# Fitting a helical minibinder to a basic face of PhoB

Arginine and lysine pose an awkward problem for a binder: their charged tips are costly to strip of water, while their long stems offer only a mobile surface to pack against. Such residues, mixed with small polar side chains and loop prolines, made up this site on the phosphate regulon transcriptional regulatory protein PhoB from the PVC group. Every structure and outcome here came from a model's prediction, not from an experiment.

Target sequence: MTQTLRILIVEDDPALIRGLSDNFRAAGFDVTTATDGQLGLTHALTQPPDLMLLDIMLPKINGYDLCRRVRHAKHDFPIVMLTAKGQEEEIVRGLELGADDYVTKPFGIRELLARVKRLLRREMSDSKELVVLGEMVLDRDARKLTHDGEEIPLTQKEYRLLDYFVTNPHRALTRSSILDAVWGRSIIVSHRSVDRCITTLRSKLEAQPSQPKFIHTIRDIGYRFELPAG

Starting minibinder, 85 residues: PTIDEEYDAIIRRLRRRLAAVADDDELVQLVLEQTFDALMDMFDREAERIKGLGPEADDRLYDAKQRLMYQYADEIKAFRKRRRQ

Folding the sequences together gives this model.
Amino acid sequence: MTQTLRILIVEDDPALIRGLSDNFRAAGFDVTTATDGQLGLTHALTQPPDLMLLDIMLPKINGYDLCRRVRHAKHDFPIVMLTAKGQEEEIVRGLELGADDYVTKPFGIRELLARVKRLLRREMSDSKELVVLGEMVLDRDARKLTHDGEEIPLTQKEYRLLDYFVTNPHRALTRSSILDAVWGRSIIVSHRSVDRCITTLRSKLEAQPSQPKFIHTIRDIGYRFELPAG
Amino acid sequence: PTIDEEYDAIIRRLRRRLAAVADDDELVQLVLEQTFDALMDMFDREAERIKGLGPEADDRLYDAKQRLMYQYADEIKAFRKRRRQ
């Protein structure tokens, strides 16, 4: 009975709001806009959207505060940040406060639409015990990865990393969030441990690690797990 | 030596060490971890050497690092295939 998905756009630039609104409406979305952080927060809390596009640089309430408040109120709809180029530290901060992804300005609206659509479809993997990964299957009950029925051995960390990825597909995941999820918050280890585990997991998961289909590096941020289109 | 030449030397050492410990999963894991760390140390030294030369130098190092780390993952995959035969 879901008819039209709702997008909330929180952005103070009138030209960008018009361009985004027109394109998302043409793509079949219902669009609500807010020109400052206070109005954006009010809309997000009173009429939660299916996804929020959020400019970090907002009048009144900045985007970080808005993201934090939405998550504190227990809303889990996807949040995609609109950011300026060269703001990797700020992007990491936003992702760790609960944003799901980001795009840097200037961005192609068609690319943004594709990314939004992928985020809106991600929920399938959370509900399944068996996850199909190309020609492989991850059995989350047995904690086993198989290819054509043959087990591909995973270390405990590799399994935990893969499980974290399949439950968070299409999201920009920071090295710190991966560290917390896989090693736990009380462990004193460097981001190098994450990168090392990524390398060994790629060697097991990717048919050609040099042309990855699943695990993509995001320069200076972390990683994104993509489920190939069927 | 260039970063590609250093990579080749590290991989040659990796292959020798893996041949020496091939039947011991714990030692194989240790060798792979030490090789990864040696590669990261190599990239850190190159990053320090090019410091201040501008964003094009930084981008070239990033691209080389991506390419070589993917090659390393391929190397690990090839080693595992040989082990199973």

The binder met PhoB through helices 2 and 3. Each variant was made by mutating the best binder so far, called the template.

## Asp37→His and Tyr62→Ala

Asp37, on helix 2, formed salt bridges with PhoB's Arg192 and Arg196, while Tyr62, on helix 3, lay against its Arg219. The prediction classed the double mutation as affinity-reducing. Neither new residue kept a steady contact, and the binder sat differently. Either loss could have been responsible.

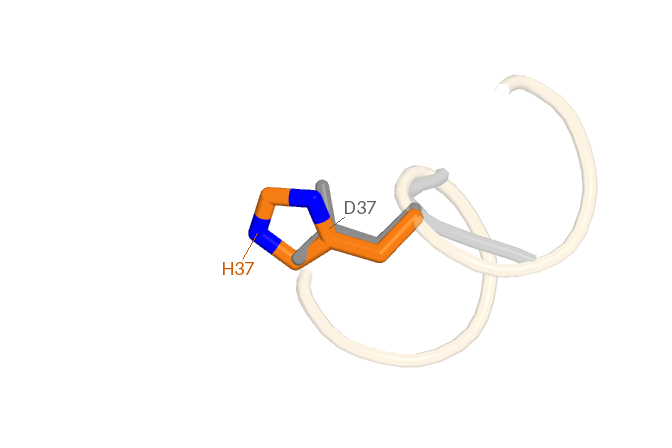
Asp37→His, with the old binder laid onto the new pose, the old side chain gray and the new orange; target residues, blue in close-ups, are too distant to appear. These views use one predicted model apiece and draw its polar contacts as dashes; the text goes by what most predictions agree on, which may be fewer bonds.

## Asp59→Trp

Asp59, on helix 3, paired with the target's Arg219. Honestly, the tryptophan mutant looked like a big step backward in predicted binding. The model could not place it reliably, perhaps because a bulky neutral ring could not replace the charge pairing.

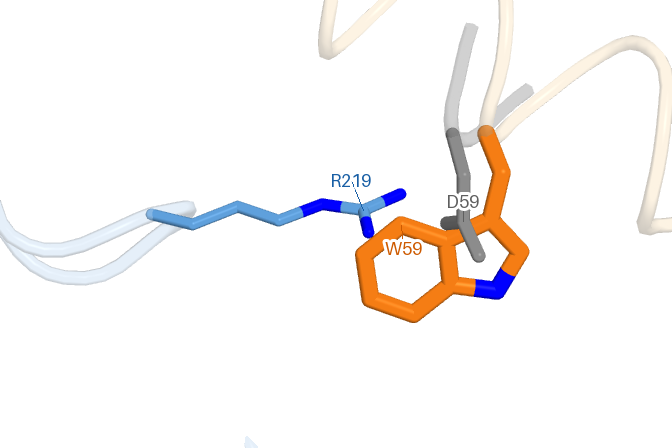
Asp59→Trp beside target Arg219.

## Tyr70→Ala and Ala73→Phe

On helix 3, Tyr70 covered PhoB's Arg202, Pro209, Ser210 and Pro212, and Ala73 touched Pro209. Carrying both mutations, the binder was predicted to bind less well than the template. Phe73 reached Arg202, Ser203, Glu206 and Pro209, but Ala70 kept only Pro209, and binder Lys77 left target Ala207. The new ring apparently did not make up for the old one.

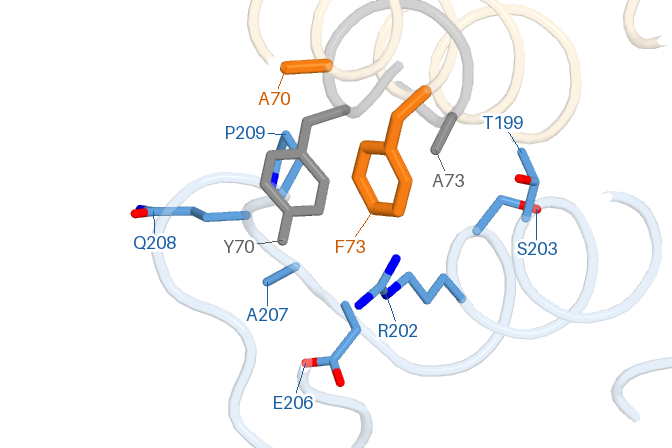
Tyr70→Ala and Ala73→Phe near target Arg202, Ser203, Glu206 and Pro209.

## Tyr62→Trp

This mutation enlarged the ring resting on target Arg219. It was classed as affinity-enhancing in the prediction, and the variant became the template. Trp62 lay against the same arginine, and I suspect the broader indole made a better surface for that flat cation.

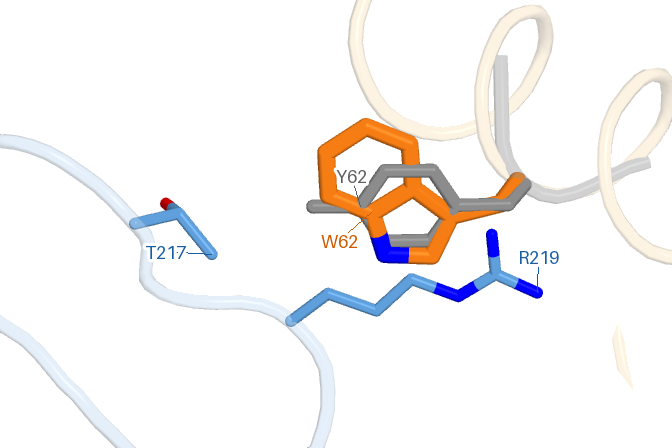
Tyr62→Trp beside target Thr217 and Arg219.

## Asp59→Lys

Here the acidic partner of target Arg219 had its charge reversed. In the model, this looked like a long step backward. No dependable pose emerged. Repulsion may have contributed, but tryptophan had also fared badly, so losing the carboxylate was the simpler explanation.

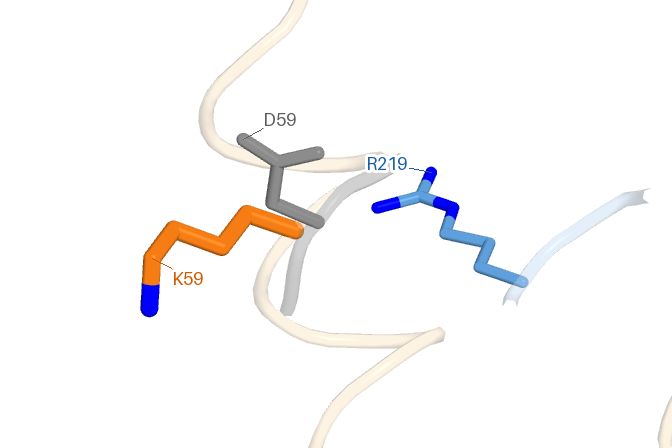
Asp59→Lys, laid onto the template's pose, beside target Arg219.

## Asp44→Gly and Asp74→Pro

Asp44, on helix 2, was salt-bridged to target Arg192, and Asp74, on helix 3, touched target Pro209. With both replaced, predicted binding was severely impaired. The binder's placement became uncertain. Besides removing those side chains, glycine and proline could each have destabilized a helix.

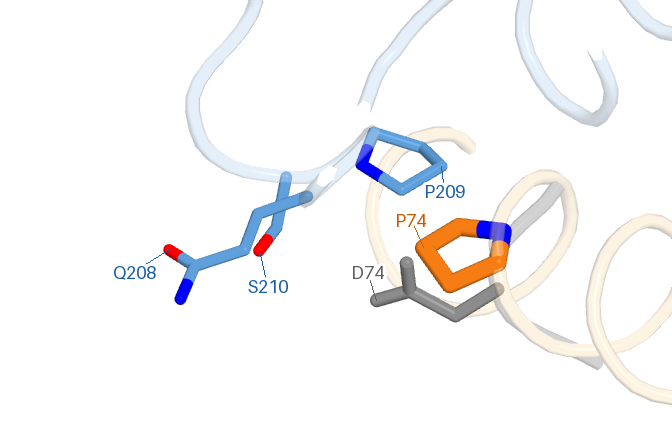
Asp74→Pro, laid onto the template's pose, near target Gln208, Pro209 and Ser210.

## Trp62→Ser and Asp74→Phe

Trp62 rested on PhoB's Arg219, and Asp74 on its Pro209. The computed verdict on this pair was strongly affinity-reducing. There was no trustworthy pose to inspect. Losing the indole was a plausible cause, though the added bulk at 74 could not be excluded.

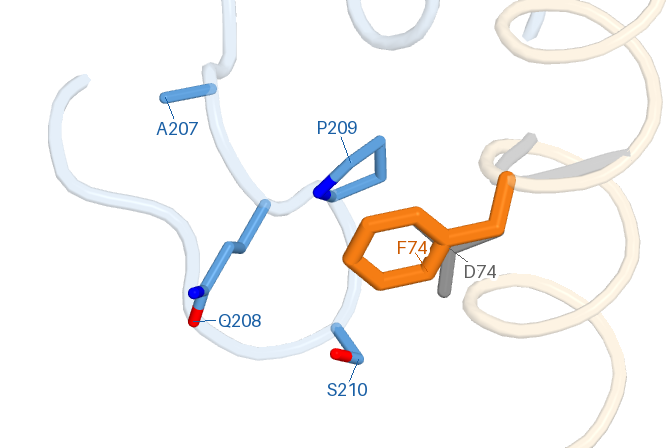
Asp74→Phe, laid onto the template's pose, near target Ala207 through Ser210.

## Phe36→Ala

Phe36, on helix 2, sat among Arg192, Asp195, Arg196 and Thr199 of the target helix. Frankly, the alanine mutant looked like a major setback in predicted affinity. Ala36 reached only Arg196, and binder Asp37 lost its bridge to Arg192. The binder's Met40 picked up Asp195 and Arg196, and its Gln29 met target Thr155, but these contacts seemed a poor substitute for the ring.

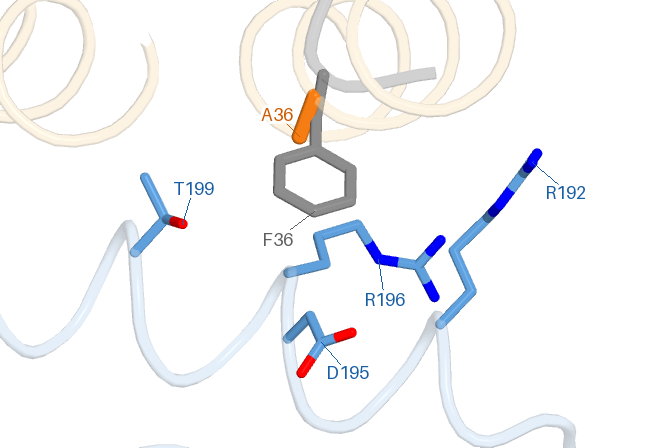
Phe36→Ala among target Arg192, Asp195, Arg196 and Thr199.

## Asp37→Ser and Trp62→Tyr

This variant removed the acid bridging target Arg192 and Arg196 and restored the original ring against Arg219. So changed, the binder was expected to bind far less well than the template. It had no reliable pose. Since it differed from the starting design only by Ser37, the result pointed to a need for the Asp37 carboxylate.

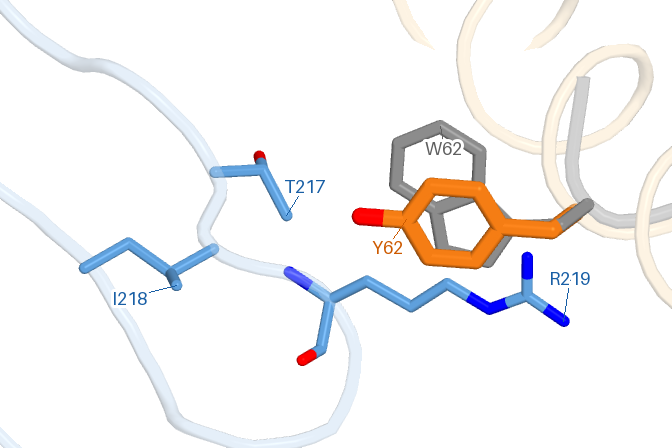
Trp62→Tyr, laid onto the template's pose, near target Thr217, Ile218 and Arg219.

## Phe36→Ser and Ile76→Phe

Phe36 lay between target Arg192 and Thr199, while Ile76, on helix 3, touched target Ser203. The pair was classed as sharply reducing predicted affinity. The model settled on no clear arrangement. The alanine result made the missing ring a likely cause, but Phe76 was never examined alone.

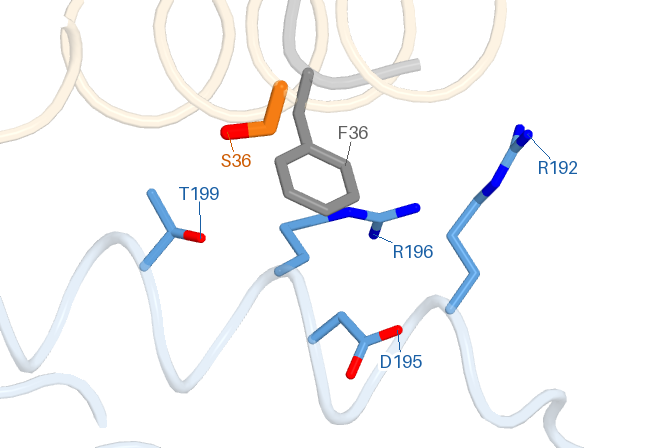
Phe36→Ser with target Arg192, Asp195, Arg196 and Thr199.

## Phe36→Tyr and Asp58→Gln

The ring against the target helix gained a hydroxyl, and Asp58, which only grazed target Arg219 from helix 3, lost its charge. This mutant looked like a large step backward in the prediction. Tyr36 kept Arg192, Asp195 and Arg196 but lost Thr199, while Gln58 stayed marginal. The hydroxyl may have displaced the ring, although the lost charge could also have mattered.

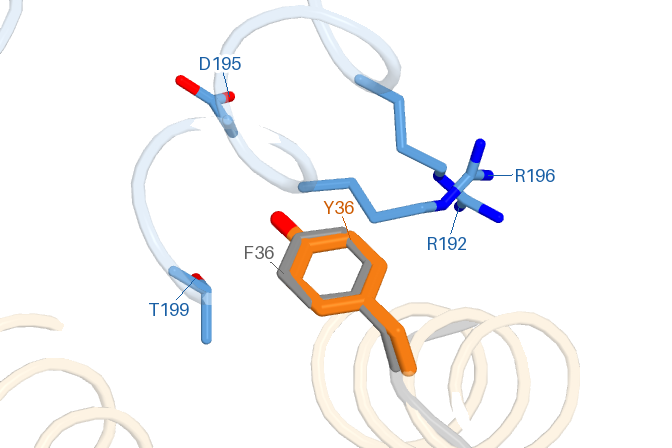
Phe36→Tyr among target Arg192, Asp195, Arg196 and Thr199.

## Phe36→Trp

The phenyl ring lying on target Arg192, Asp195, Arg196 and Thr199 was next exchanged for an indole. Carrying it, the binder was greatly impaired in modelled binding. Trp36 hydrogen-bonded to the Arg192 backbone and kept the other neighbours, but binder Asp37 lost Arg192 and binder Tyr70 lost target Pro212. The larger ring probably nudged the interface out of register.

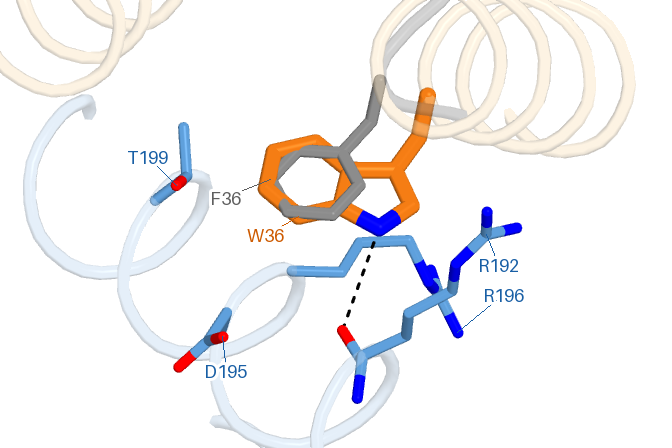
Phe36→Trp with target Arg192, Asp195, Arg196 and Thr199.

## Trp62→Glu

An acid replaced the indole lying on target Arg219. The model classed this mutation as strongly affinity-reducing. A salt bridge was conceivable, yet no convincing pose appeared, suggesting that this position needed a broad packing surface more than a countercharge.

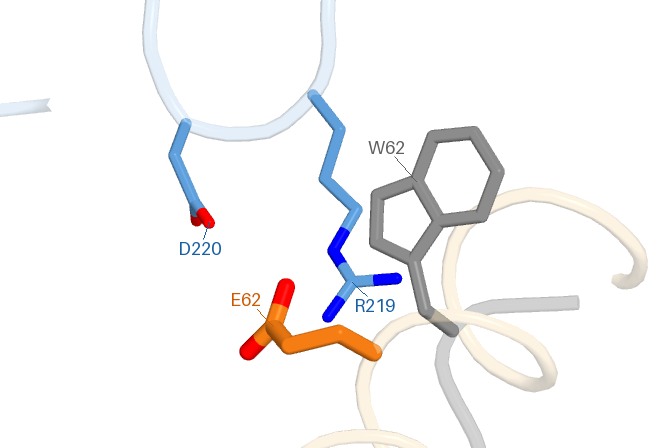
Trp62→Glu near target Arg219 and Asp220.

## Lys77→Thr and Arg80→Trp

Late in helix 3, Lys77 touched PhoB's Ser203, Ala207 and Pro209 and hydrogen-bonded to its Glu206 backbone. Arg80 bonded to Ser203 but lay against the like-charged target Lys204. Honestly, this mutant looked like an improvement in predicted binding, and it became the template. Thr77 bonded to the Ser203 backbone, and Trp80 kept a hydrogen bond to Ser203 while covering it and Lys204; binder Asp74 left Pro209. Relief of repulsion was an attractive explanation, but the mutations were not separated.

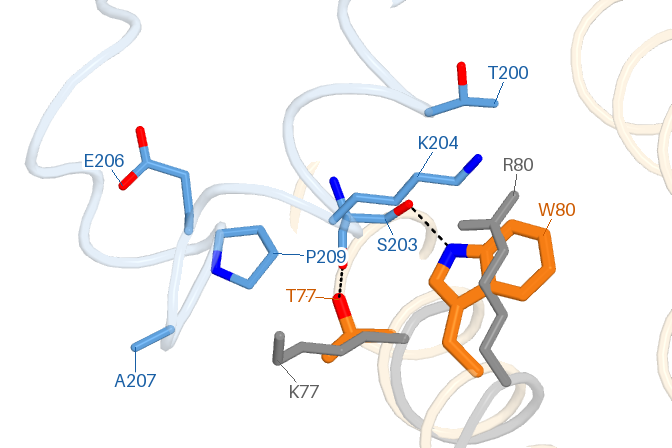
Lys77→Thr and Arg80→Trp near target Ser203, Lys204, Glu206, Ala207 and Pro209.

## Ala73→Tyr

The small Ala73 touched only target Pro209. With tyrosine there, the binder fell far below the template in computed binding. Tyr73 reached Thr199, Arg202 and Pro209 and hydrogen-bonded to Arg202, so the contacts did not explain the loss. A rigid ring may simply have been too bulky.

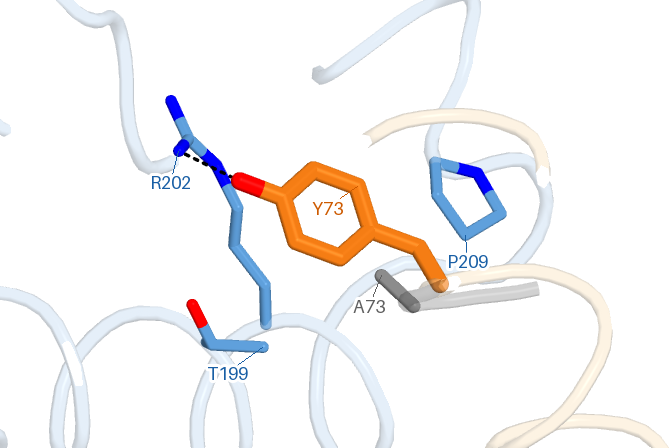
Ala73→Tyr beside target Thr199, Arg202 and Pro209.

## Trp62→Ala and Ala73→Gln

In this template Trp62 lay on PhoB's Thr217 and Arg219, and Ala73 on its Pro209. The predicted classification was heavily affinity-reducing. The binder could not be placed with confidence. That matched the other removals of the ring at 62, leaving glutamine's own effect unknown.

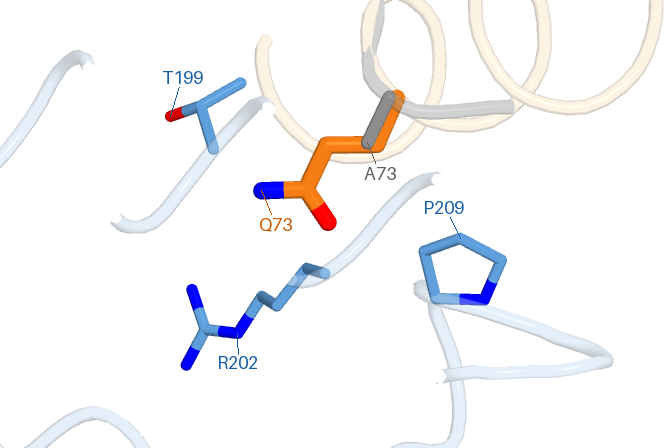
Ala73→Gln near target Thr199, Arg202 and Pro209.

## Phe36→Arg, Trp62→Glu and Gln66→Leu

Phe36 faced the target helix around Arg196, Trp62 covered target Thr217 and Arg219, and Gln66, on helix 3, just brushed Thr217. The triple mutant looked like a serious step backward in the model. No credible pose remained. Both rings were gone and a cation had been introduced opposite arginines, which likely mattered more than the leucine.

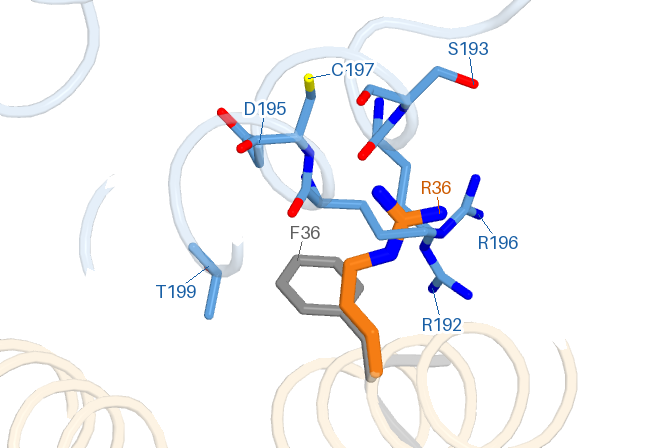
Phe36→Arg, laid onto the template's pose, among target Arg192, Asp195, Arg196 and Thr199.

## Pro55→Arg, Ala73→Glu and Thr77→Lys

Along helix 3, Pro55 had no lasting target contact, Ala73 touched PhoB's Pro209, and Thr77 bonded to its Ser203 backbone. Carrying all three mutations, the binder was improved in predicted binding and replaced the template. Glu73 formed a salt bridge with target Arg202 and lay against Thr199 and Pro209. Lys77 regained the Glu206 backbone and Ala207, binder Asp74 returned to Pro209, and Arg55 made no steady contact. The new charge pair plausibly helped, though no variant isolated it.

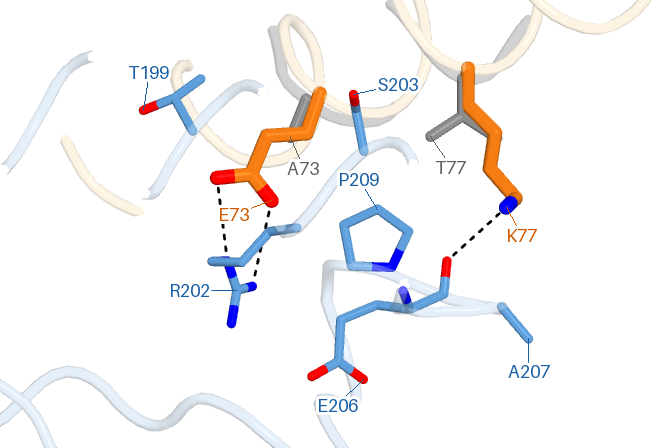
Ala73→Glu and Thr77→Lys near target Thr199, Arg202, Glu206, Ala207 and Pro209.

## What this face of PhoB asked of a binder

That last variant was the best overall, predicted to bind far better than the start. It retained Pro55→Arg, Tyr62→Trp, Ala73→Glu and Arg80→Trp.

Final sequence: PTIDEEYDAIIRRLRRRLAAVADDDELVQLVLEQTFDALMDMFDREAERIKGLGREADDRLWDAKQRLMYQYEDEIKAFWKRRRQ

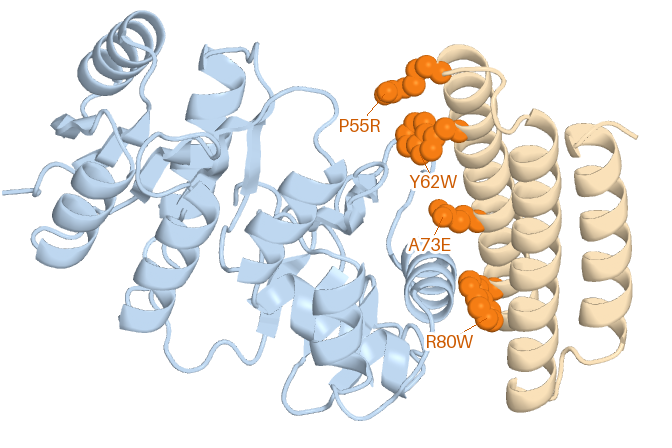
The final complex, with PhoB pale blue, the binder pale orange and side chains differing from the start as orange spheres.

The predictions favored meeting the target's arginines with both acids and rings. On helix 2, that meant phenylalanine at 36, with Asp37 bridging target Arg192 and Arg196, and Asp41 and Asp44 also pairing with Arg192. On helix 3, target Arg219 was best served by an acid at 59 and tryptophan at 62. Further along, the favored design put Tyr70 on the target's Pro209 loop, Glu73 against Arg202, Lys77 at the Glu206 backbone and Trp80 over Ser203 and Lys204, although support for these came only from combined mutations.

The predictions argued against shrinking or enlarging Phe36, removing the acids at 37 or 59, giving up the ring at 62 or placing one at 73, and, less certainly, putting glycine or proline within the helices. Extra contacts alone were a poor guide, since Trp36 and Tyr73 each added a hydrogen bond while predicted binding fell sharply.